# Shaping a minibinder to a tetratricopeptide repeat protein

A phenylalanine projects from a helix of the target, a tetratricopeptide repeat protein from Synechococcus sp. PCC 7336. Around it lay the modelled site of a 64-residue, three-helix minibinder. All structures and changes in binding described here were computed, not measured.

Target sequence: MSDDEYRRKGELAMRLRRNGDYEAAYHLFVELISRFPQKFGMHLMAGDMADKTNRFEEKEKHFKNASRLYPTHEFASVLYFHALLDNGRKSDAILEMKRFYSVGKPNEYRQLIKDLKEGAIKSESSKKFLLQIEDALNTT

Starting binder: MDEERLLALLRRALASASYMGDEDQKEEIRRIIRRILDDGDPDEEQIQRVLNQYARNLEALALI

The predicted pose of the binder on its target:
């Protein structure tokens, strides 16, 4: 596949997405991933379209791939973290947060923890999750 | 949409604004999150504007 074909199909997929045709856009982004697996942005777009089309297992996979291609990108890490939570995989989400703490500047993760501390007053599930996060971050 | 999922979406949008260096958008998103956490009050119009910008941020990042 040439660079011209990549660009043309990427533009078509973006146009479908902007027009709300998420299913068609998703299939094009997945094709582009299979042919250009190192294109960070296509993994983000495939994950976004998987979210819009309720493909939560595929969303997790696509955002995992994005976070692995760019390990110090907090936004990609946060996307993967929330995709894991959407699938009920709290322990794996905490492991991703811990991984990011070891390689990047956890600006957004610090804000999330602050919000959880304030919400823990209102919810036992928030208290439990916060304790799991704090235990993971305090152990090396 | 339940509150936990809404907060997760807003935190994704916040992370995108942070990566784009959009301080005004970051402040707006933080304020919306705070209102939900403190008052349980999601402002649907503000949320929709934020999610529209999130979609534009994703497109910009994907072209890199």
């Amino acid at each position: 596949m040439s660079d011209d074909e990549y660009r043309r199909k990427g533009e078509l997929a973006m146009r479908l997405r902007r027009n709300g045709d998420y299913e068609a856009a998703y299939h094009l982004f997945v094709e582009l991933i299979s042919r250009f697996p190192q294109k960070f942005g296509m993994h983000l777009m495939a994950g976004d379209m998987a979210d819009k089309t309720n493909r939560f297992e595929e969303k997790e996979k696509h955002f995992k791939n994005a976070s692995r291609l760019y390990p110090t990108h907090e936004f990609a890490s946060v996307l993967y973290f929330h995709a894991l939570l959407d699938n009920g995989r709290k322990s794996d989400a905490i492991l991703e947060m811990k991984r990011f703490y070891s390689v990047g500047k956890p600006n957004e993760y610090r804000q999330l923890i602050k919000d959880l501390k304030e919400g823990a007053i209102k919810s036992e599930s928030s208290k439990k999750f916060l304790l799991q996060i704090e235990d993971a971050l305090n152990t090396t | 949409m339940d509150e936990e999922r809404l907060l997760a979406l807003l935190r994704r949008a916040l992370a995108s604004a942070s990566y784009m260096g959009d301080e005004d958008q970051k402040e707006e998103i933080r304020r919306i999150i705070r209102r939900i956490l403190d008052d349980g009050d999601p402002d649907e119009e503000q949320i929709q504007r934020v999610l529209n910008q999130y979609a534009r941020n994703l497109e910009a990042l994907a072209l890199i």

That phenylalanine, the target's F75, initially sat among the binder's A15 and S16 in helix 1 and Y54, L58 and L61 in helix 3. Each step made one or two substitutions in the baseline, the best design up to that point, and was compared with it.

## Helices 1 and 2

Step 1 made A8V/I33T. The binder's A8, in helix 1, had rested on target H82, while I33, in helix 2, had only grazed target D115. The predicted result was a large setback. V8 still met H82, and T33 had no lasting target contact. Both new residues are branched near the backbone and suit helices less well, but their effects could not be separated.

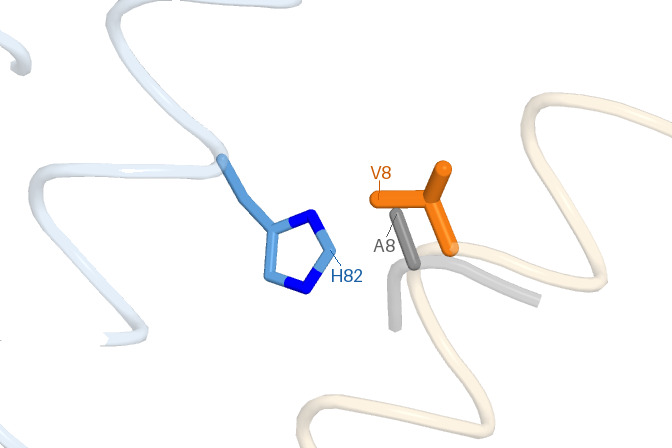
A8V beside target H82, with the old side chain in gray, the new one in orange and target residues in blue. In every panel, a dashed line is a polar contact in that particular model; the discussion ignores those that don't recur across predictions.

Step 2 made R5L/L37D. In helix 1, R5 had lain near the like charge of target K59. In helix 2, L37 had leaned on target D115, its backbone hydrogen-bonded to target K122. Introduced together, the substitutions were a severe setback for predicted binding. The variant could not be placed reliably on the target. An aspartate beside D115 may have been repelled, although R5L could also have contributed.

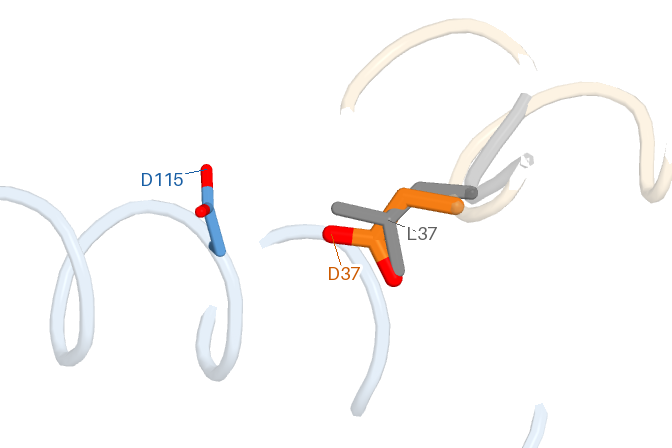
L37D near target D115, with the variant laid onto the earlier design's pose.

Step 3 made S18T in helix 1, where the serine had touched and hydrogen-bonded to target E108. The variant was predicted to bind about as well as the baseline, and was not kept. Threonine held the contact but lost the hydrogen bond, suggesting that this bond mattered little or was offset by shifts nearby.

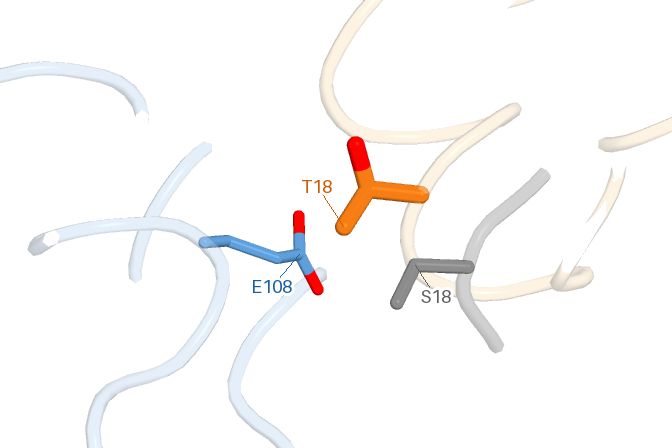
S18T beside target E108.

Step 4 made A8F alone, replacing the alanine against target H82. Computed binding was greatly weakened. The ring reached target L85 as well as H82, so the added contact did not explain the loss. Together with step 1, this suggested that position 8 had little tolerance for bulk.

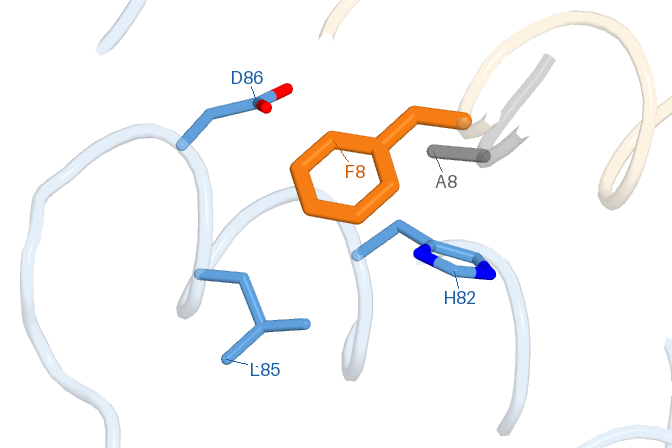
A8F with target H82, L85 and D86.

## The charged patches

Step 5 made A55D in helix 3, where the alanine's backbone had hydrogen-bonded to target R17. The prediction was an improvement, and the variant became the baseline. D55 kept that bond and added salt bridges to target R17 and K52. Pairing with these positive side chains probably outweighed repulsion from the nearby target D48.

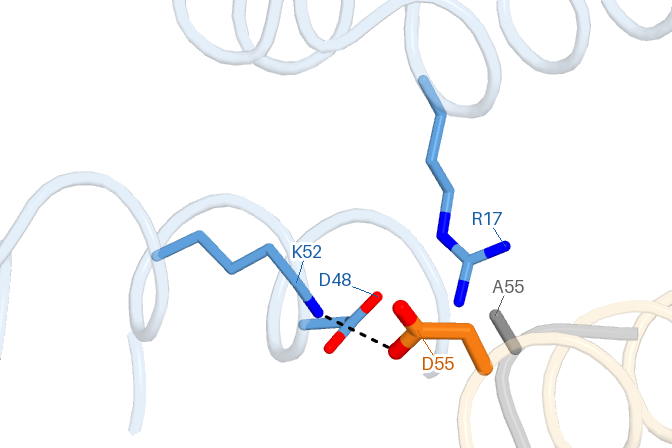
A55D among target R17, D48 and K52.

Step 6 made R12H in helix 1. The arginine had formed salt bridges with target D51 and D86 and lain against target L79 and H82, near the like-charged K59. In this binder, the substitution was a major setback for predicted binding. Histidine still touched L79 and H82 but made neither salt bridge. Its short, mostly uncharged ring may have been a poor substitute for a long, flexible, positive side chain.

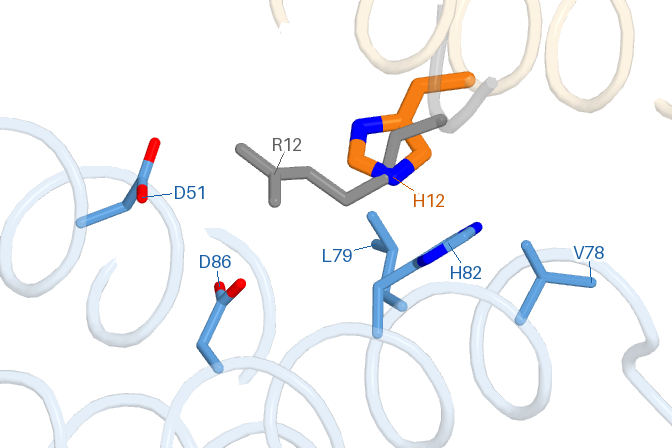
R12H with target D51, V78, L79, H82 and D86.

Step 7 made R12K/Y19D, replacing the same arginine along with a helix 1 tyrosine that had touched target H73 and F75 and hydrogen-bonded to H73. This variant was a stronger predicted binder and became the baseline. K12 lay against L79 and H82, while D19 kept the hydrogen bond and the F75 contact. The binder's R11 also paired with target D115.

Lysine lacked the arginine's salt bridges, just as histidine had, so they were evidently dispensable in this combination. Retaining length and charge may have helped, but neither substitution could be credited alone.

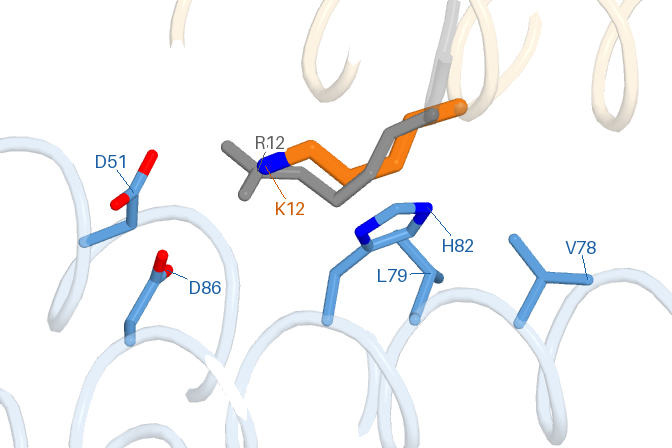
R12K with target D51, V78, L79, H82 and D86.

## The binder's tail and the target's first helix

Step 8 made L63W in the loop after helix 3, where leucine had made no persistent target contact. Computed binding improved, and W63 was carried forward. The tryptophan spread across target Y6, R7, G10, E11 and M42, and the backbone of the binder's I64 hydrogen-bonded to that of target F40. Glycine has no side chain, so G10 probably left room for the broad ring to settle and anchor the tail.

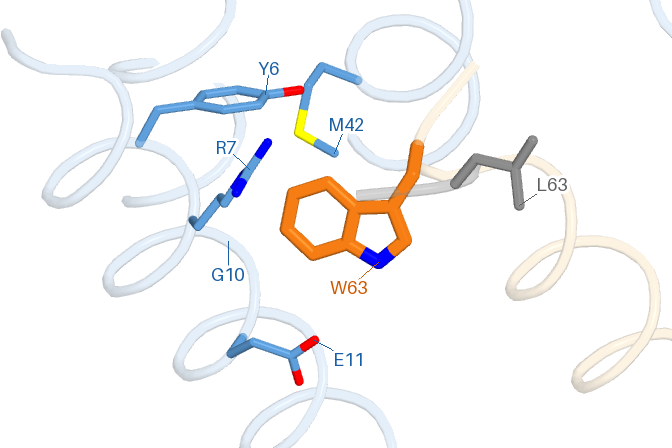
L63W with target Y6, R7, G10, E11 and M42.

## Polar contacts with R17 and E108

Step 9 made D55Q, replacing the aspartate that had paired with target R17 and K52. The predicted outcome was a setback. Glutamine touched and hydrogen-bonded to R17, but a neutral amide cannot form salt bridges. As in step 5, negative charge appeared to be what this patch rewarded.

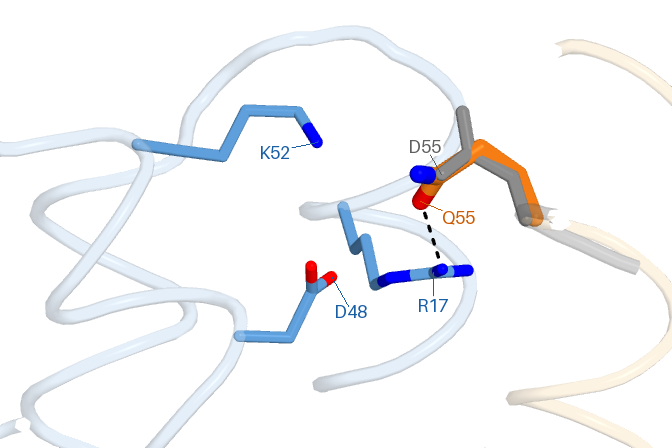
D55Q among target R17, D48 and K52.

Step 10 made S18R, at the serine hydrogen-bonded to target E108. The substitution was neutral for predicted binding and was not retained. Arginine formed a salt bridge with E108 and also touched target N107. The cost of ordering and desolvating a long side chain may have cancelled the benefit. With serine, threonine and arginine faring alike, the position seemed tolerant.

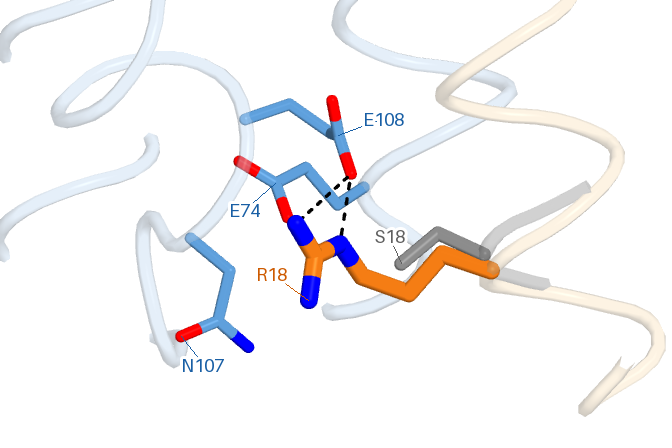
S18R with target E74, N107 and E108.

## Helix 3 around F75

Step 11 made Y54F/L58Y. Both original residues had touched target F75, and L58 had also met target D48. The variant was a weaker predicted binder than the baseline. F54 stayed on F75, while Y58 added contacts with target L44, M45 and L79 and a hydrogen bond to the L44 backbone. However, the binder's D55 lost its backbone bond to target R17. The larger ring may have displaced the helix, though Y54F could have shared responsibility.

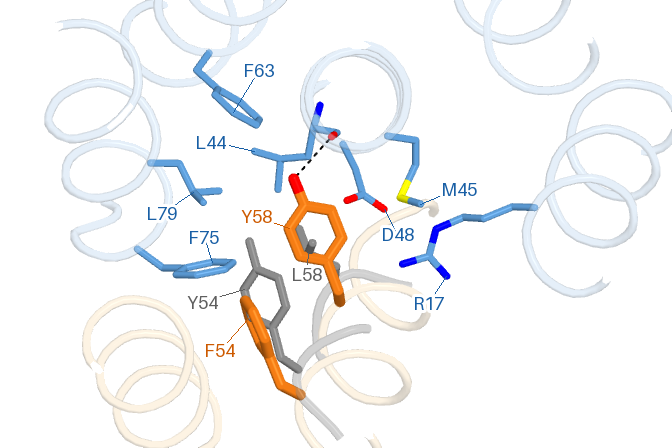
L58Y and Y54F with target R17, L44, M45, D48, F75 and L79.

Step 12 made N57A/L61V. N57 had made no regular target contact, whereas L61 had nestled against target L44 and F75. Computed binding fell sharply. A57 stayed clear of the target, V61 reached only L44, and the binder's I64 lost its backbone bond to target F40. Valine was plausibly too short to span the gap to F75, although an effect of N57A could not be excluded.

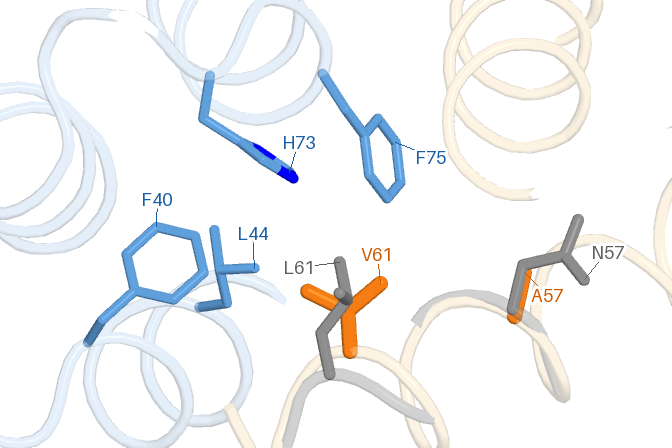
L61V and N57A with target F40, L44, H73 and F75.

Step 13 made S16I/D55L. In helix 1, S16 had touched target F75, while D55 had paired with target R17 and K52. The prediction was a large setback. I16 still met F75 and L55 lay against R17, but the salt bridges at position 55 were gone. Their loss fitted the earlier results there, and the bulk of isoleucine may have added a penalty.

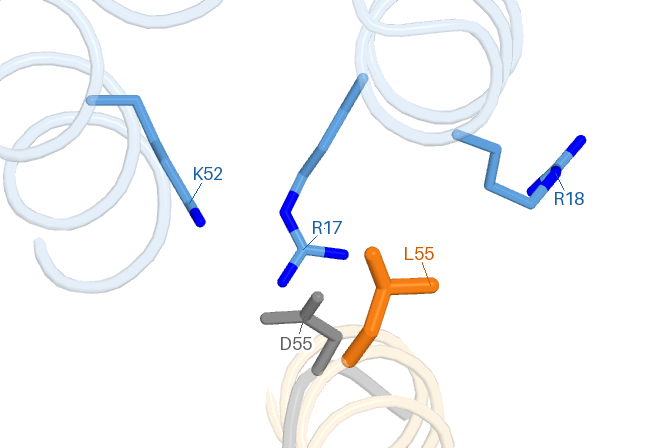
D55L with target R17, R18 and K52.

Step 14 made Y54F/L61F, replacing the tyrosine on target F75 and the leucine between target L44 and F75. Together, the substitutions were a severe setback for modelled binding. F54 held its contact, but F61 left F75 and lay against target F40, L44, Y70 and H73. The I64 backbone bond was again lost. Steps 12 and 14 suggested that leucine fitted position 61 better than a smaller or larger residue, though neither tested it alone.

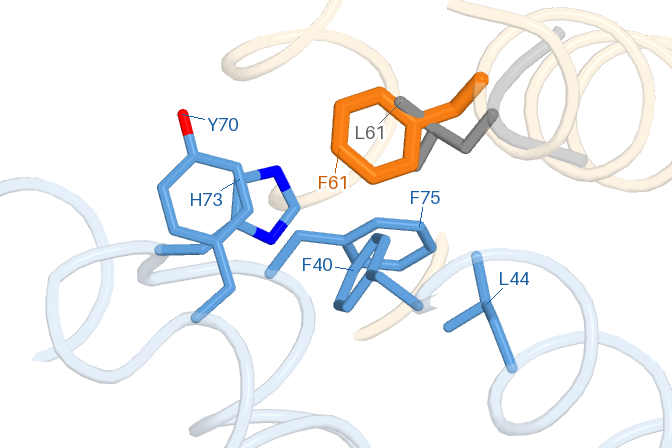
L61F with target F40, L44, Y70, H73 and F75.

## The M14 surface and the binder's ends

Step 15 made E59W in helix 3, where the glutamate had formed salt bridges with target R17 and R18. The variant was predicted to bind more weakly than the baseline. Tryptophan lay against target M14 and R17, but this packing apparently could not replace the charge pairing.

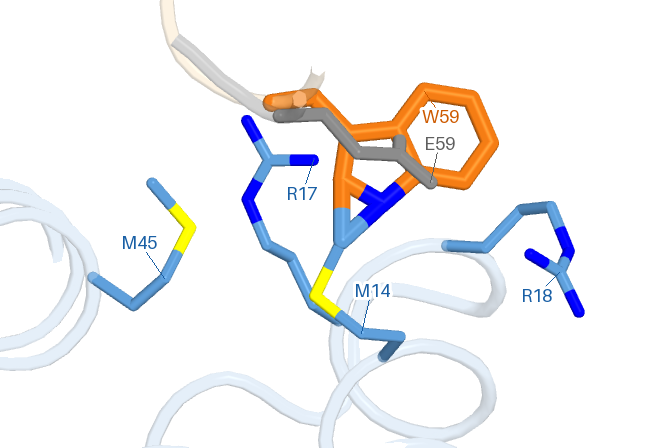
E59W with target M14, R17, R18 and M45.

Step 16 made R30T/A62W. In helix 2, R30 had just brushed target Q111, and in helix 3, A62 had sat against target M14 and M45. Computed binding weakened. T30 made no sustained target contact. W62 kept the alanine's partners and extended to target Y6, G10, E11 and M42, while the binder's W63 lost G10. The two tryptophans may have competed for one surface, though the part played by R30T was unresolved.

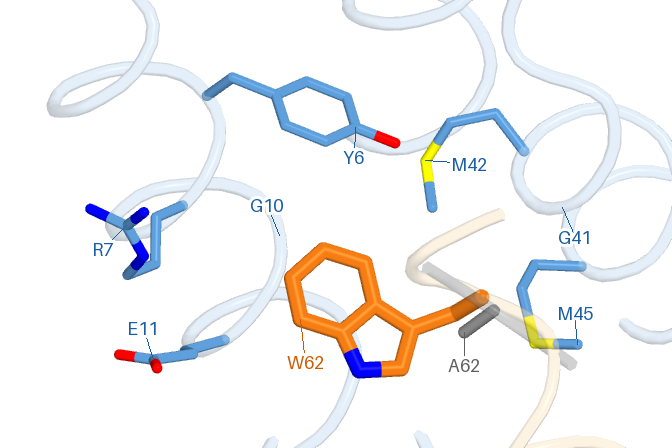
A62W with target Y6, R7, G10, E11, G41, M42 and M45.

Step 17 made A62D alone, at the alanine against target M14 and M45. The predicted result was a large setback. Aspartate held no stable target contact, and the neighbouring L61 of the binder lost target L44. Burying a charge against methionines is costly, which probably drove this part of the helix away.

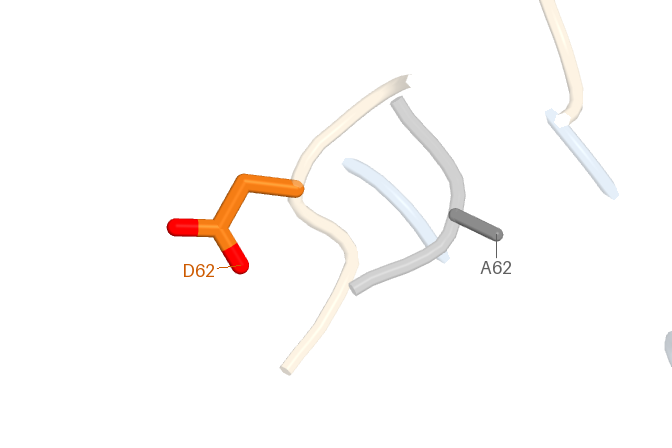
A62D, with the old binder laid onto the new pose and no target residue close enough to be drawn.

Step 18 made E3K in helix 1, where the glutamate had not engaged the target. The substitution was neutral for predicted binding and was not kept. Lysine also stayed out of contact, which likely explained why reversing the charge mattered so little.

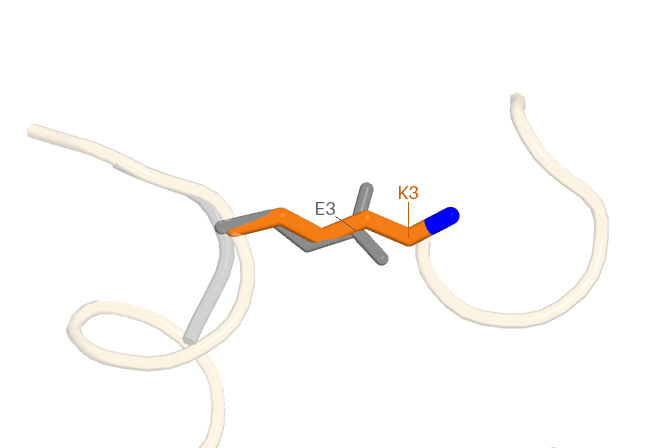
E3K, with no target residue close enough to be drawn.

## The interface as a whole

The best design was that of step 8, carrying R12K/Y19D/A55D/L63W. It was predicted to bind far better than the starting binder, with a confidently modelled interface.

Final binder: MDEERLLALLRKALASASDMGDEDQKEEIRRIIRRILDDGDPDEEQIQRVLNQYDRNLEALAWI

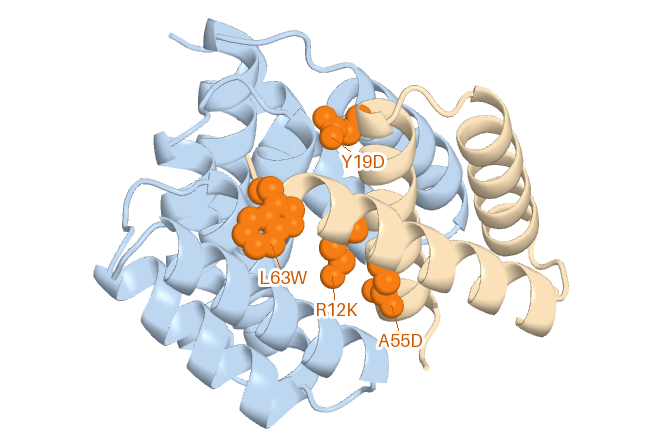
The whole final complex, with the target in pale blue, the binder in pale orange and side chains that differ from the start as orange spheres.

The predictions favored a binder that surrounded target F75 with A15, S16, D19, Y54, L58 and L61. Leucine appeared to suit positions 58 and 61, although that evidence came from paired substitutions. Elsewhere, the clearest preferences were acidic side chains at binder positions 55 and 59, facing target R17, R18 and K52, and a broad aromatic ring at 63, over target G10. Small, nonpolar alanine was favored at 8 and at 62, the latter against target M14 and M45. Position 12 did best with a long, positive side chain, while positions 3 and 18 tolerated the changes tried.

The predictions argued against bulk at 8, histidine at 12, a negative charge at 62 and loss of the acids at 55 or 59. More tentatively, they disfavored aspartate at 37 and large rings at 58, 61 or 62. Added contact was no guarantee of better predicted binding, especially where neighbouring residues lost their hold on the target.